Side-chain swaps in a minibinder against a DUF302 protein

The target is a DUF302 domain-containing protein from Thermoprotei: MNIKRCKLDIEECIQTIKSRITSNGAKIFAEIDHSKNAKDVGLSLGEDRVIIFGNPAAGTILMQIDRKISYDLPLRIAIWKDDNNNTFVEYKMPSEIAKEYGINHNILKKMDEFMNIILEGILE

The starting design is a 66-residue minibinder: NILGFPSEAAAKRFFSNVLDQMEEAIRKGDRPAFNFKRFMFKDLIEEVSPELARRLERLYEEHLAQ

A model of the two together, with the target as the first chain:
């Protein structure tokens, strides 16, 4: 598990990550707004966003090896504010996820490299 | 097994489908989709089949010509 401070304010951090995912040819499958969900039930939570993204072909290779990894795919990044108005980015590397299933495959190096591309230069 | 596939034939079918999707990306002008698939799968395709590797090279030349 990786938790790192973002150099950008939270909205700019979210939009930069989303833009890099799509401009590098991956898909955003879902976006979960935990702050909005909390507000909808009368509760308060600072900004907290989960981006669910990836590529079906790469994920399929991993799930063919061990179907149990389906629980942890596609990839996710959480972006949230703490109580001091600091912005954090929380994620697992694809190789880190796959290790829990005993999976070691060359595709994981490329998936890890993609994570580094989308996060380049914006984390402390 | 071959790169996590149950057979060489299964791997070839899978990557032939990836190449079909890359060809479709060329037709749609979807350059990021093509580039991503090449980035992810080029080395695996080359390891599985010289025939598929040659197809990838031809598609890449077509992609660059756009």
């Amino acid at each position: 598990m990786n938790i790192k401070r973002c150099k950008l304010d939270i909205e700019e951090c979210i939009q930069t990550i989303k833009s890099r995912i799509t401009s590098n040819g991956a898909k955003i499958f879902a976006e979960i707004d935990h702050s909005k969900n909390a507000k909808d039930v009368g509760l308060s939570l600072g900004e907290d966003r989960v981006i669910i993204f990836g590529n079906p072909a790469a994920g399929t290779i991993l799930m063919q090896i061990d179907r149990k990894i389906s629980y942890d795919l596609p990839l996710r990044i959480a972006i949230w504010k703490d109580d001091n108005n600091n912005t954090f980015v929380e994620y697992k590397m694809p190789s880190e996820i796959a290790k829990e299933y005993g999976i070691n495959h060359n595709i994981l190096k490329k998936m890890d490299e993609f994570m580094n591309i989308i996060l380049e230069g914006i984390l402390e | 097994n071959i790169l996590g596939f149950p057979s060489e034939a299964a791997a070839k079918r899978f990557f032939s489908n990836v190449l079909d999707q890359m060809e479709e990306a060329i037709r749609k002008g979807d350059r990021p989709a093509f580039n991503f698939k090449r980035f992810m799968f080029k080395d695996l395709i080359e390891e599985v089949s010289p025939e598929l590797a040659r197809r990838l090279e031809r598609l890449y030349e077509e992609h660059l010509a756009q």

The binder's second helix supplies most of the interface. Its Pro32 and Phe36 lie against target residues Ser23 to Ala26, while its Phe39, Met40, Phe41 and Leu44 cover a largely nonpolar surface that includes target Ala57, Ala58, Ile61, Ile107 and Lys110. Phe14 of the binder's first helix and the loop before that helix complete the footprint. All structures and outcomes here come from computational prediction, and none has been confirmed by experiment.

The first variant is M40F. Binder Met40 rests among target Ala58, Ile107, Lys110 and Met111. With this swap, predicted binding is diminished. The variant cannot be placed on the target with confidence, so its contacts are unknown, but a rigid ring may not fit where flexible methionine does.

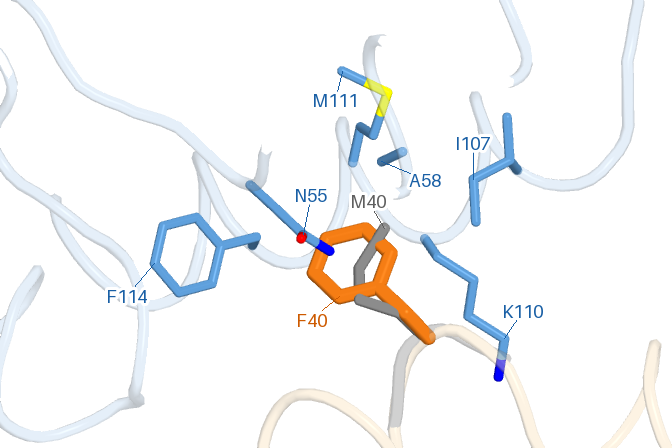
M40F, with the old side chain in gray, the new one in orange, and target residues including Ala58, Ile107 and Met111 in blue. Here and below, any dashes link polar atoms that lie close in one sampled model; the discussion ignores those that don't recur across predictions.

F41I replaces a binder ring that touches target Ala57, Ala58, Ile61 and Ile107. Predicted binding goes down. No reliable bound arrangement emerges; the shorter, branched isoleucine probably cannot span the two target helices as phenylalanine does.

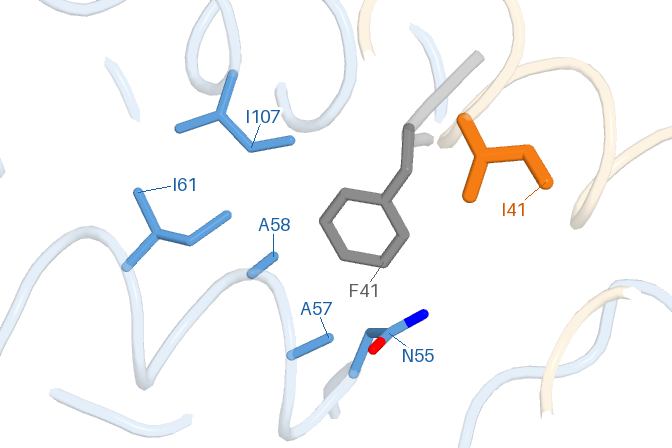
F41I beside target Ala57, Ala58, Ile61 and Ile107.

F5Y adds a hydroxyl to a binder loop residue that leans on target Gln64. The computed result is no change. Tyr5 only grazes target Ile61, Gln64 and His105, which suggests that close packing here matters little. Phe5 stays.

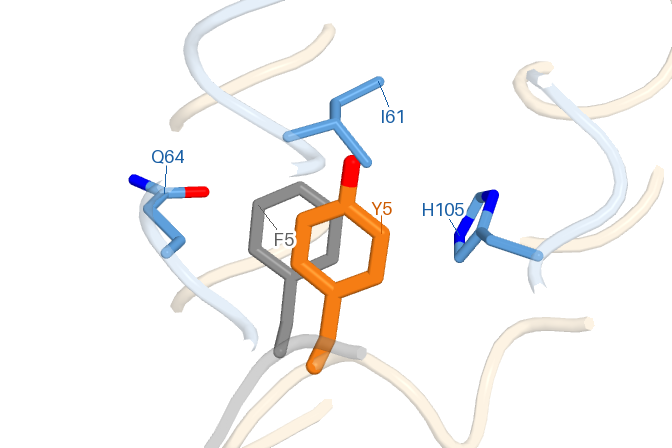
F5Y near target Ile61, Gln64 and His105.

F14I alters the binder's first helix where it lies on target Ala57, Thr60 and Ile61. The swap makes for a worse binder in the prediction. Its placement is uncertain, and a plausible reading is that this patch needs the reach and broad face of a ring.

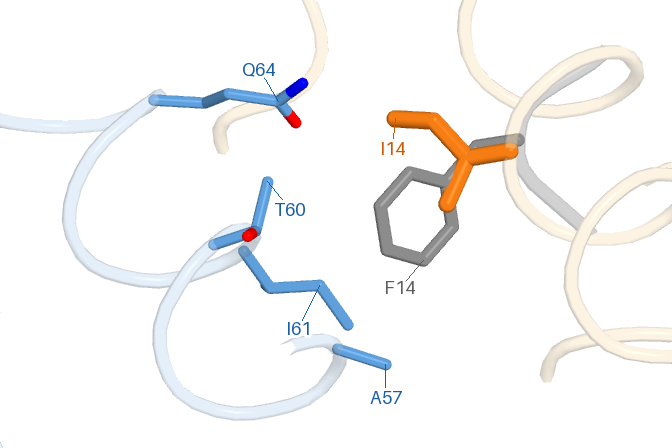
F14I, laid onto the earlier design's pose, with target Ala57, Thr60, Ile61 and Gln64.

Next door, F15Y changes a binder residue that only brushes target Ile61. Predicted binding is preserved. Tyr15 makes the same faint contact, so the hydroxyl seems to find neither a partner nor an obstacle, and the swap is not kept.

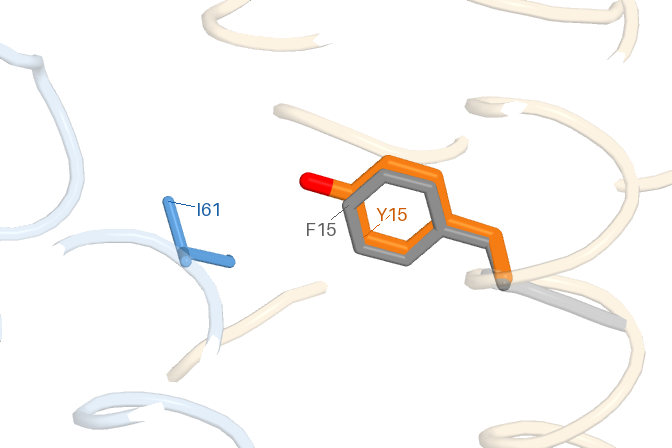
F15Y near target Ile61.

M40A trims binder Met40, which touches target Ala58, Ile107, Lys110 and Met111, to a methyl group. Modelled binding goes down. There is no dependable structure to inspect, but alanine would probably leave a hollow in the middle of the interface.

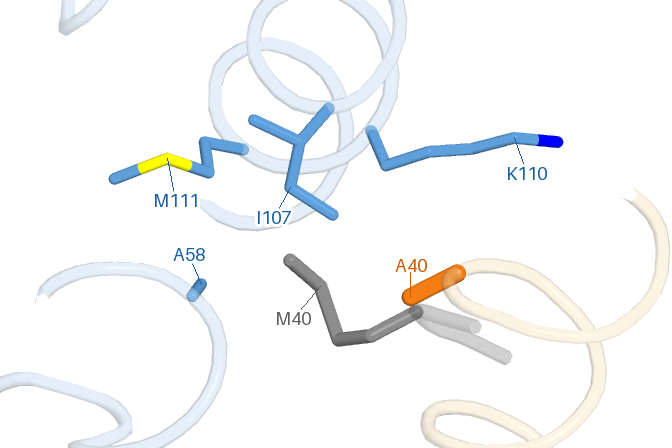
M40A among target Ala58, Ile107, Lys110 and Met111.

M40L puts leucine in place of that same methionine, among the same target neighbors. The prediction is a large gain, and this becomes the best design so far. Leu40 sits against target Asn55 and Ile107, while binder Phe5 loses its packing on target Gln64. The contacts alone do not explain the gain. Leucine may fill the space better than alanine or phenylalanine, with less flexibility to give up than methionine.

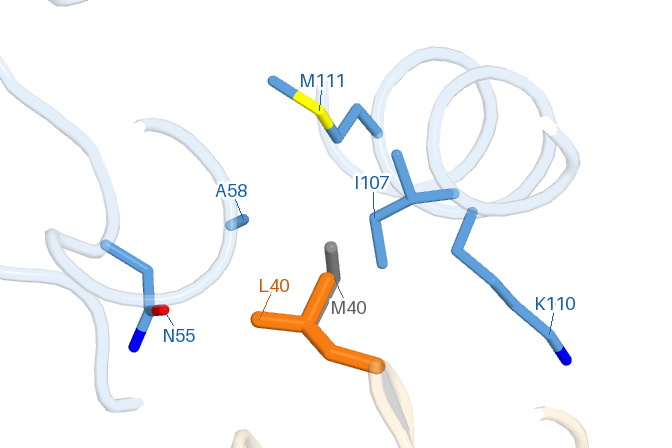
M40L with target Asn55, Ala58, Ile107, Lys110 and Met111.

On that background, F36L shrinks a binder residue that touches target Asn24, Gly25, Ala26, Asn55 and Phe114. It makes for a better predicted binder and is carried forward. Leu36 keeps Gly25, Ala26 and Phe114, while binder Pro32 regains packing on target Ser23 and binder Leu40 gains target Lys110. The smaller side chain may let the helix settle closer.

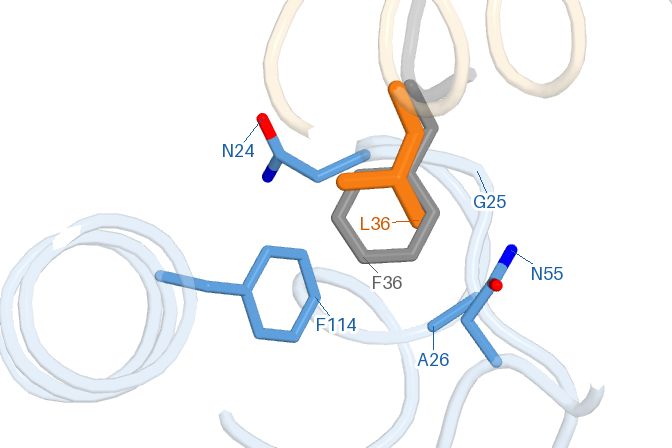
F36L with target Asn24, Gly25, Ala26, Asn55 and Phe114.

A33Q lengthens a binder residue that just reaches target Gly25. Computed binding is preserved, and Ala33 stays. Gln33 is no more engaged with Gly25 than alanine is, so its amide probably remains in solvent.

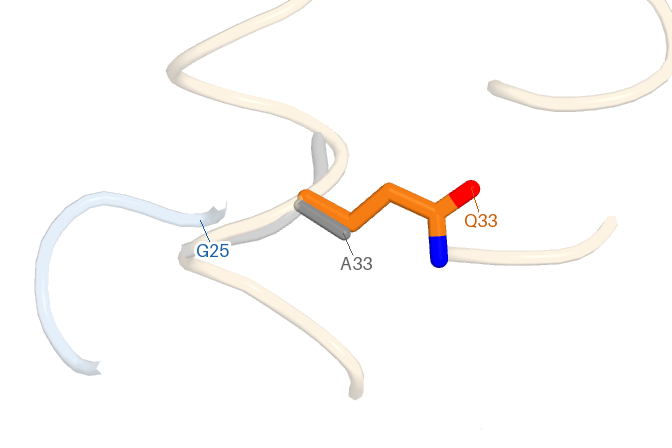
A33Q near target Gly25.

F39V removes a binder ring that lies along target Lys110 and Glu113. Predicted binding goes down sharply. Val39 shows a backbone hydrogen bond to Lys110, but the packing is gone. Lysine and glutamate have nonpolar stems below their charged tips, and valine is probably too short to cover them.

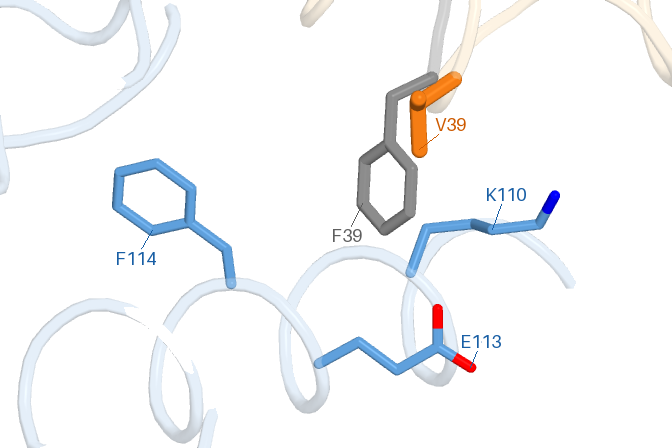
F39V beside target Lys110, Glu113 and Phe114.

P32L swaps the proline early in the binder's second helix, which rests on target Ser23. The computed result is a large loss. Leu32 still meets Ser23, and binder Leu36 even gains target Asn55, so the contacts offer no explanation. Proline's constrained backbone may help set the start of the helix.

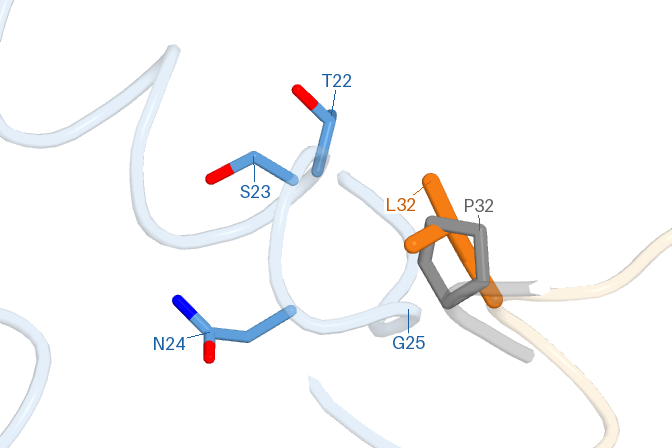
P32L beside target Thr22, Ser23, Asn24 and Gly25.

K37F replaces a binder lysine in glancing contact with target Asn55. The swap makes for a better binder in the model and joins M40L/F36L in the best design so far. Phe37 only skims target Asn55 and Ala57, too little to explain the gain clearly. Removing a charge from beside the nonpolar interface may be what helps.

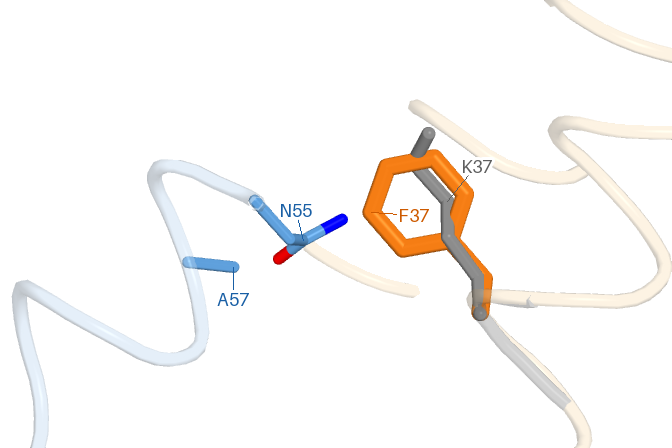
K37F near target Asn55 and Ala57.

F39D puts an acid where the binder's ring covers target Lys110 and Glu113. Predicted binding is diminished. Asp39 hardly reaches Lys110 and forms no salt bridge with it. As with valine, lost packing is the likely cause, and Glu113 may also repel the new charge.

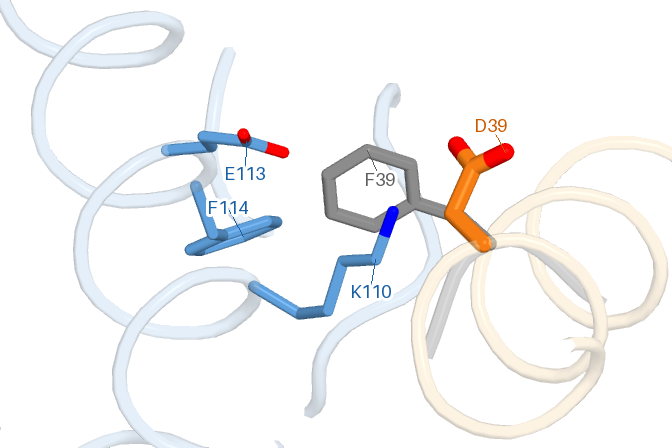
F39D beside target Lys110, Glu113 and Phe114.

F37L changes the binder ring that skims target Asn55 and Ala57. Modelled binding stays put, and Phe37 is retained. Leu37 keeps only a light touch on Asn55. This fits the idea that a nonpolar replacement for lysine matters more here than the ring itself.

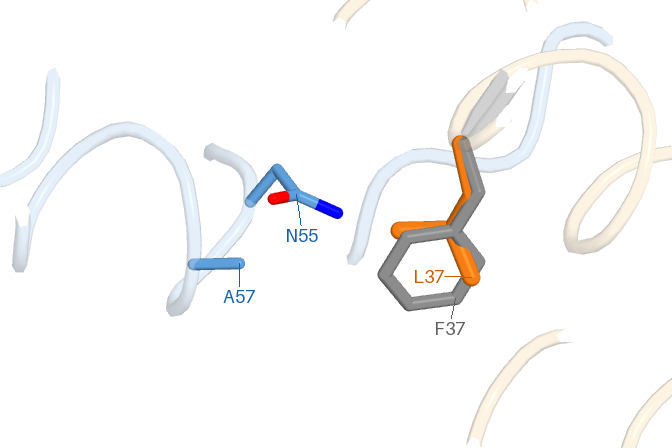
F37L near target Asn55 and Ala57.

L40Q introduces an amide where binder Leu40 meets target Asn55, Ile107 and Lys110. The prediction is a large loss. Gln40 hydrogen-bonds to Asn55 and still lies against Lys110, and binder Leu36 picks up Asn55, but neither Gln40 nor binder Leu44 packs against target Ile107. The hydrogen bond apparently cannot repay the cost of burying a polar group and giving up nonpolar contact.

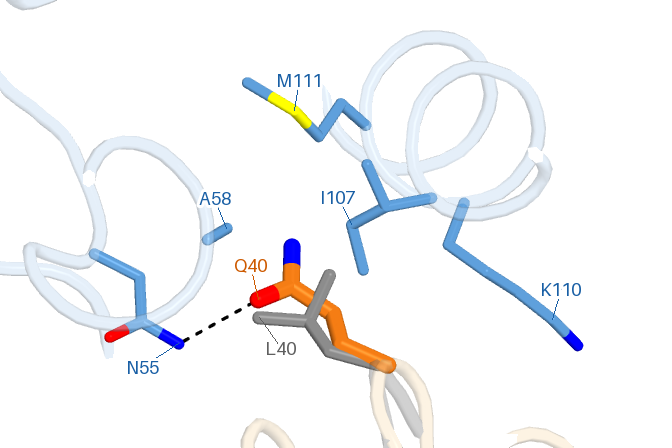
L40Q with target Asn55, Ala58, Ile107, Lys110 and Met111.

L3S changes a binder loop residue whose backbone hydrogen-bonds to target His105. It makes for an essentially unchanged binder in the prediction and is not kept. Ser3 holds the same bond, as expected of a contact that needs no particular side chain. A salt bridge between binder Asp43 and target Lys110, present in the best design so far, disappears at no evident cost.

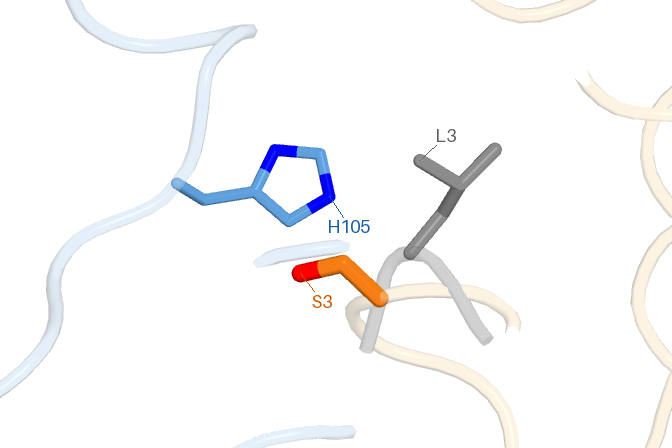
L3S beside target His105.

L36Y returns a ring to the binder position that touches target Gly25, Ala26 and Phe114. Computed binding is diminished. Tyr36 keeps those contacts and adds target Asn55, but binder Leu40 loses its packing on target Lys110, as does binder Leu44 on target Ile107. With phenylalanine also trailing leucine here, an aromatic ring seems to disturb the seating of the rest of the helix.

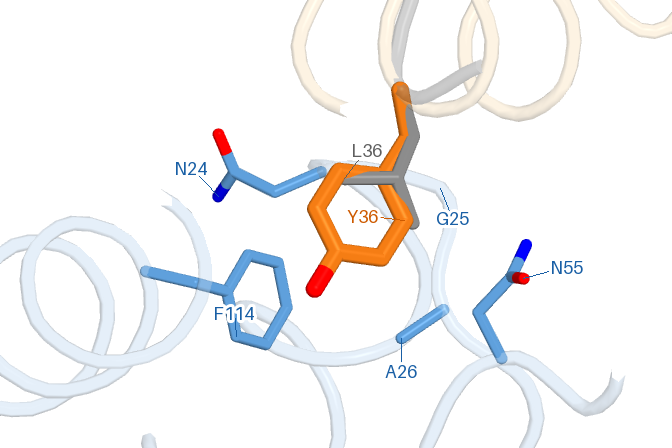
L36Y with target Gly25, Ala26, Asn55 and Phe114.

V18Y enlarges a residue of the binder's first helix that lightly touches target Ala57. Predicted binding drops steeply. Tyr18 now presses on Ala57 and binder Phe5 gains target Ile61, but binder Asp43 loses its salt bridge to target Lys110 and binder Leu44 loses target Ile107. The added bulk may wedge the second helix out of place.

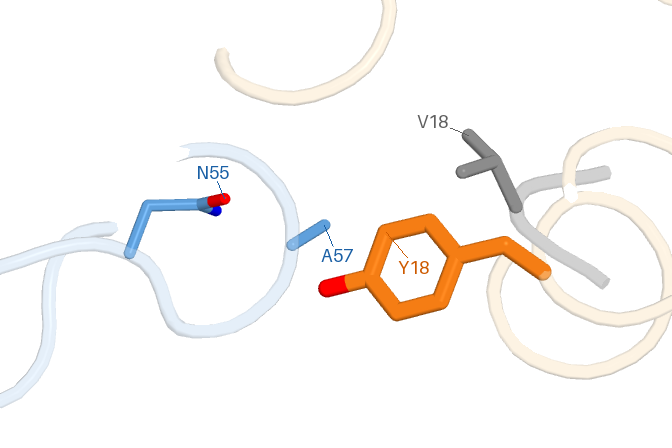
V18Y near target Asn55 and Ala57.

G4D gives a side chain to a binder loop glycine that grazes target Ile65 and His105. The computed result is no change, and Gly4 stays. Asp4 packs against both, but whatever this earns may be offset by partly shielding a charge from water.

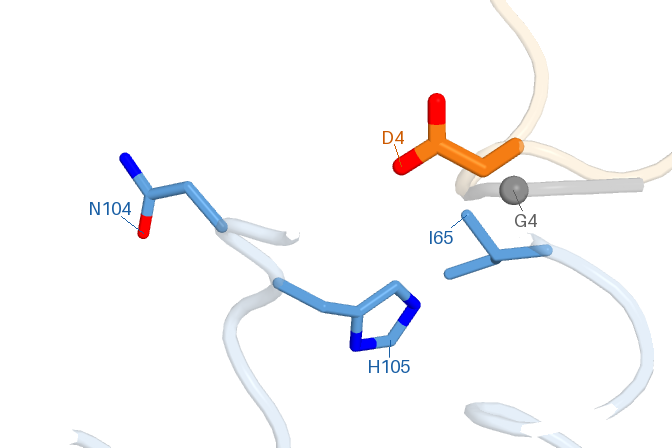
G4D near target Ile65, Asn104 and His105.

The best design overall carries F36L/K37F/M40L, has a confidently modelled interface, and is predicted to bind far better than the start: NILGFPSEAAAKRFFSNVLDQMEEAIRKGDRPAFNLFRFLFKDLIEEVSPELARRLERLYEEHLAQ

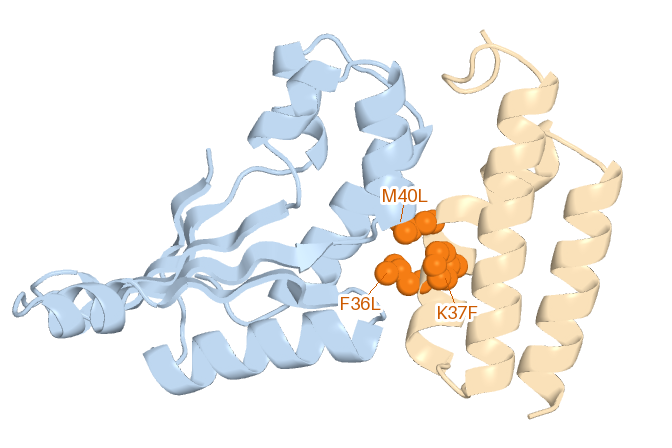
The final complex, with the target in pale blue, the binder in pale orange, and the side chains of F36L/K37F/M40L as orange spheres.

For this target, the predictions favor a nonpolar helix face with carefully sized side chains. Leucine is the best residue tried at binder position 40, against target Asn55, Ile107 and Lys110, and at position 36, against target Gly25, Ala26 and Phe114. Phenylalanine is favored at binder positions 14 and 41, over target Ala57 and Ile61, and at 39, along target Lys110 and Glu113. Binder position 32 prefers proline to leucine, and 37 does better nonpolar than as lysine. Binder Leu44 appears worth keeping against target Ile107, since the variants seen to lose that contact all fare worse, although none tests it alone.

The predictions disfavor rings at binder positions 36 and 40, a tiny or polar residue at 40, smaller replacements for the rings at 14, 39 and 41, and a bulky tyrosine at 18. The swaps tried at binder positions 3, 4, 5, 15 and 33 make little difference. An added contact or hydrogen bond is not expected to strengthen binding when it comes at the expense of the central nonpolar packing.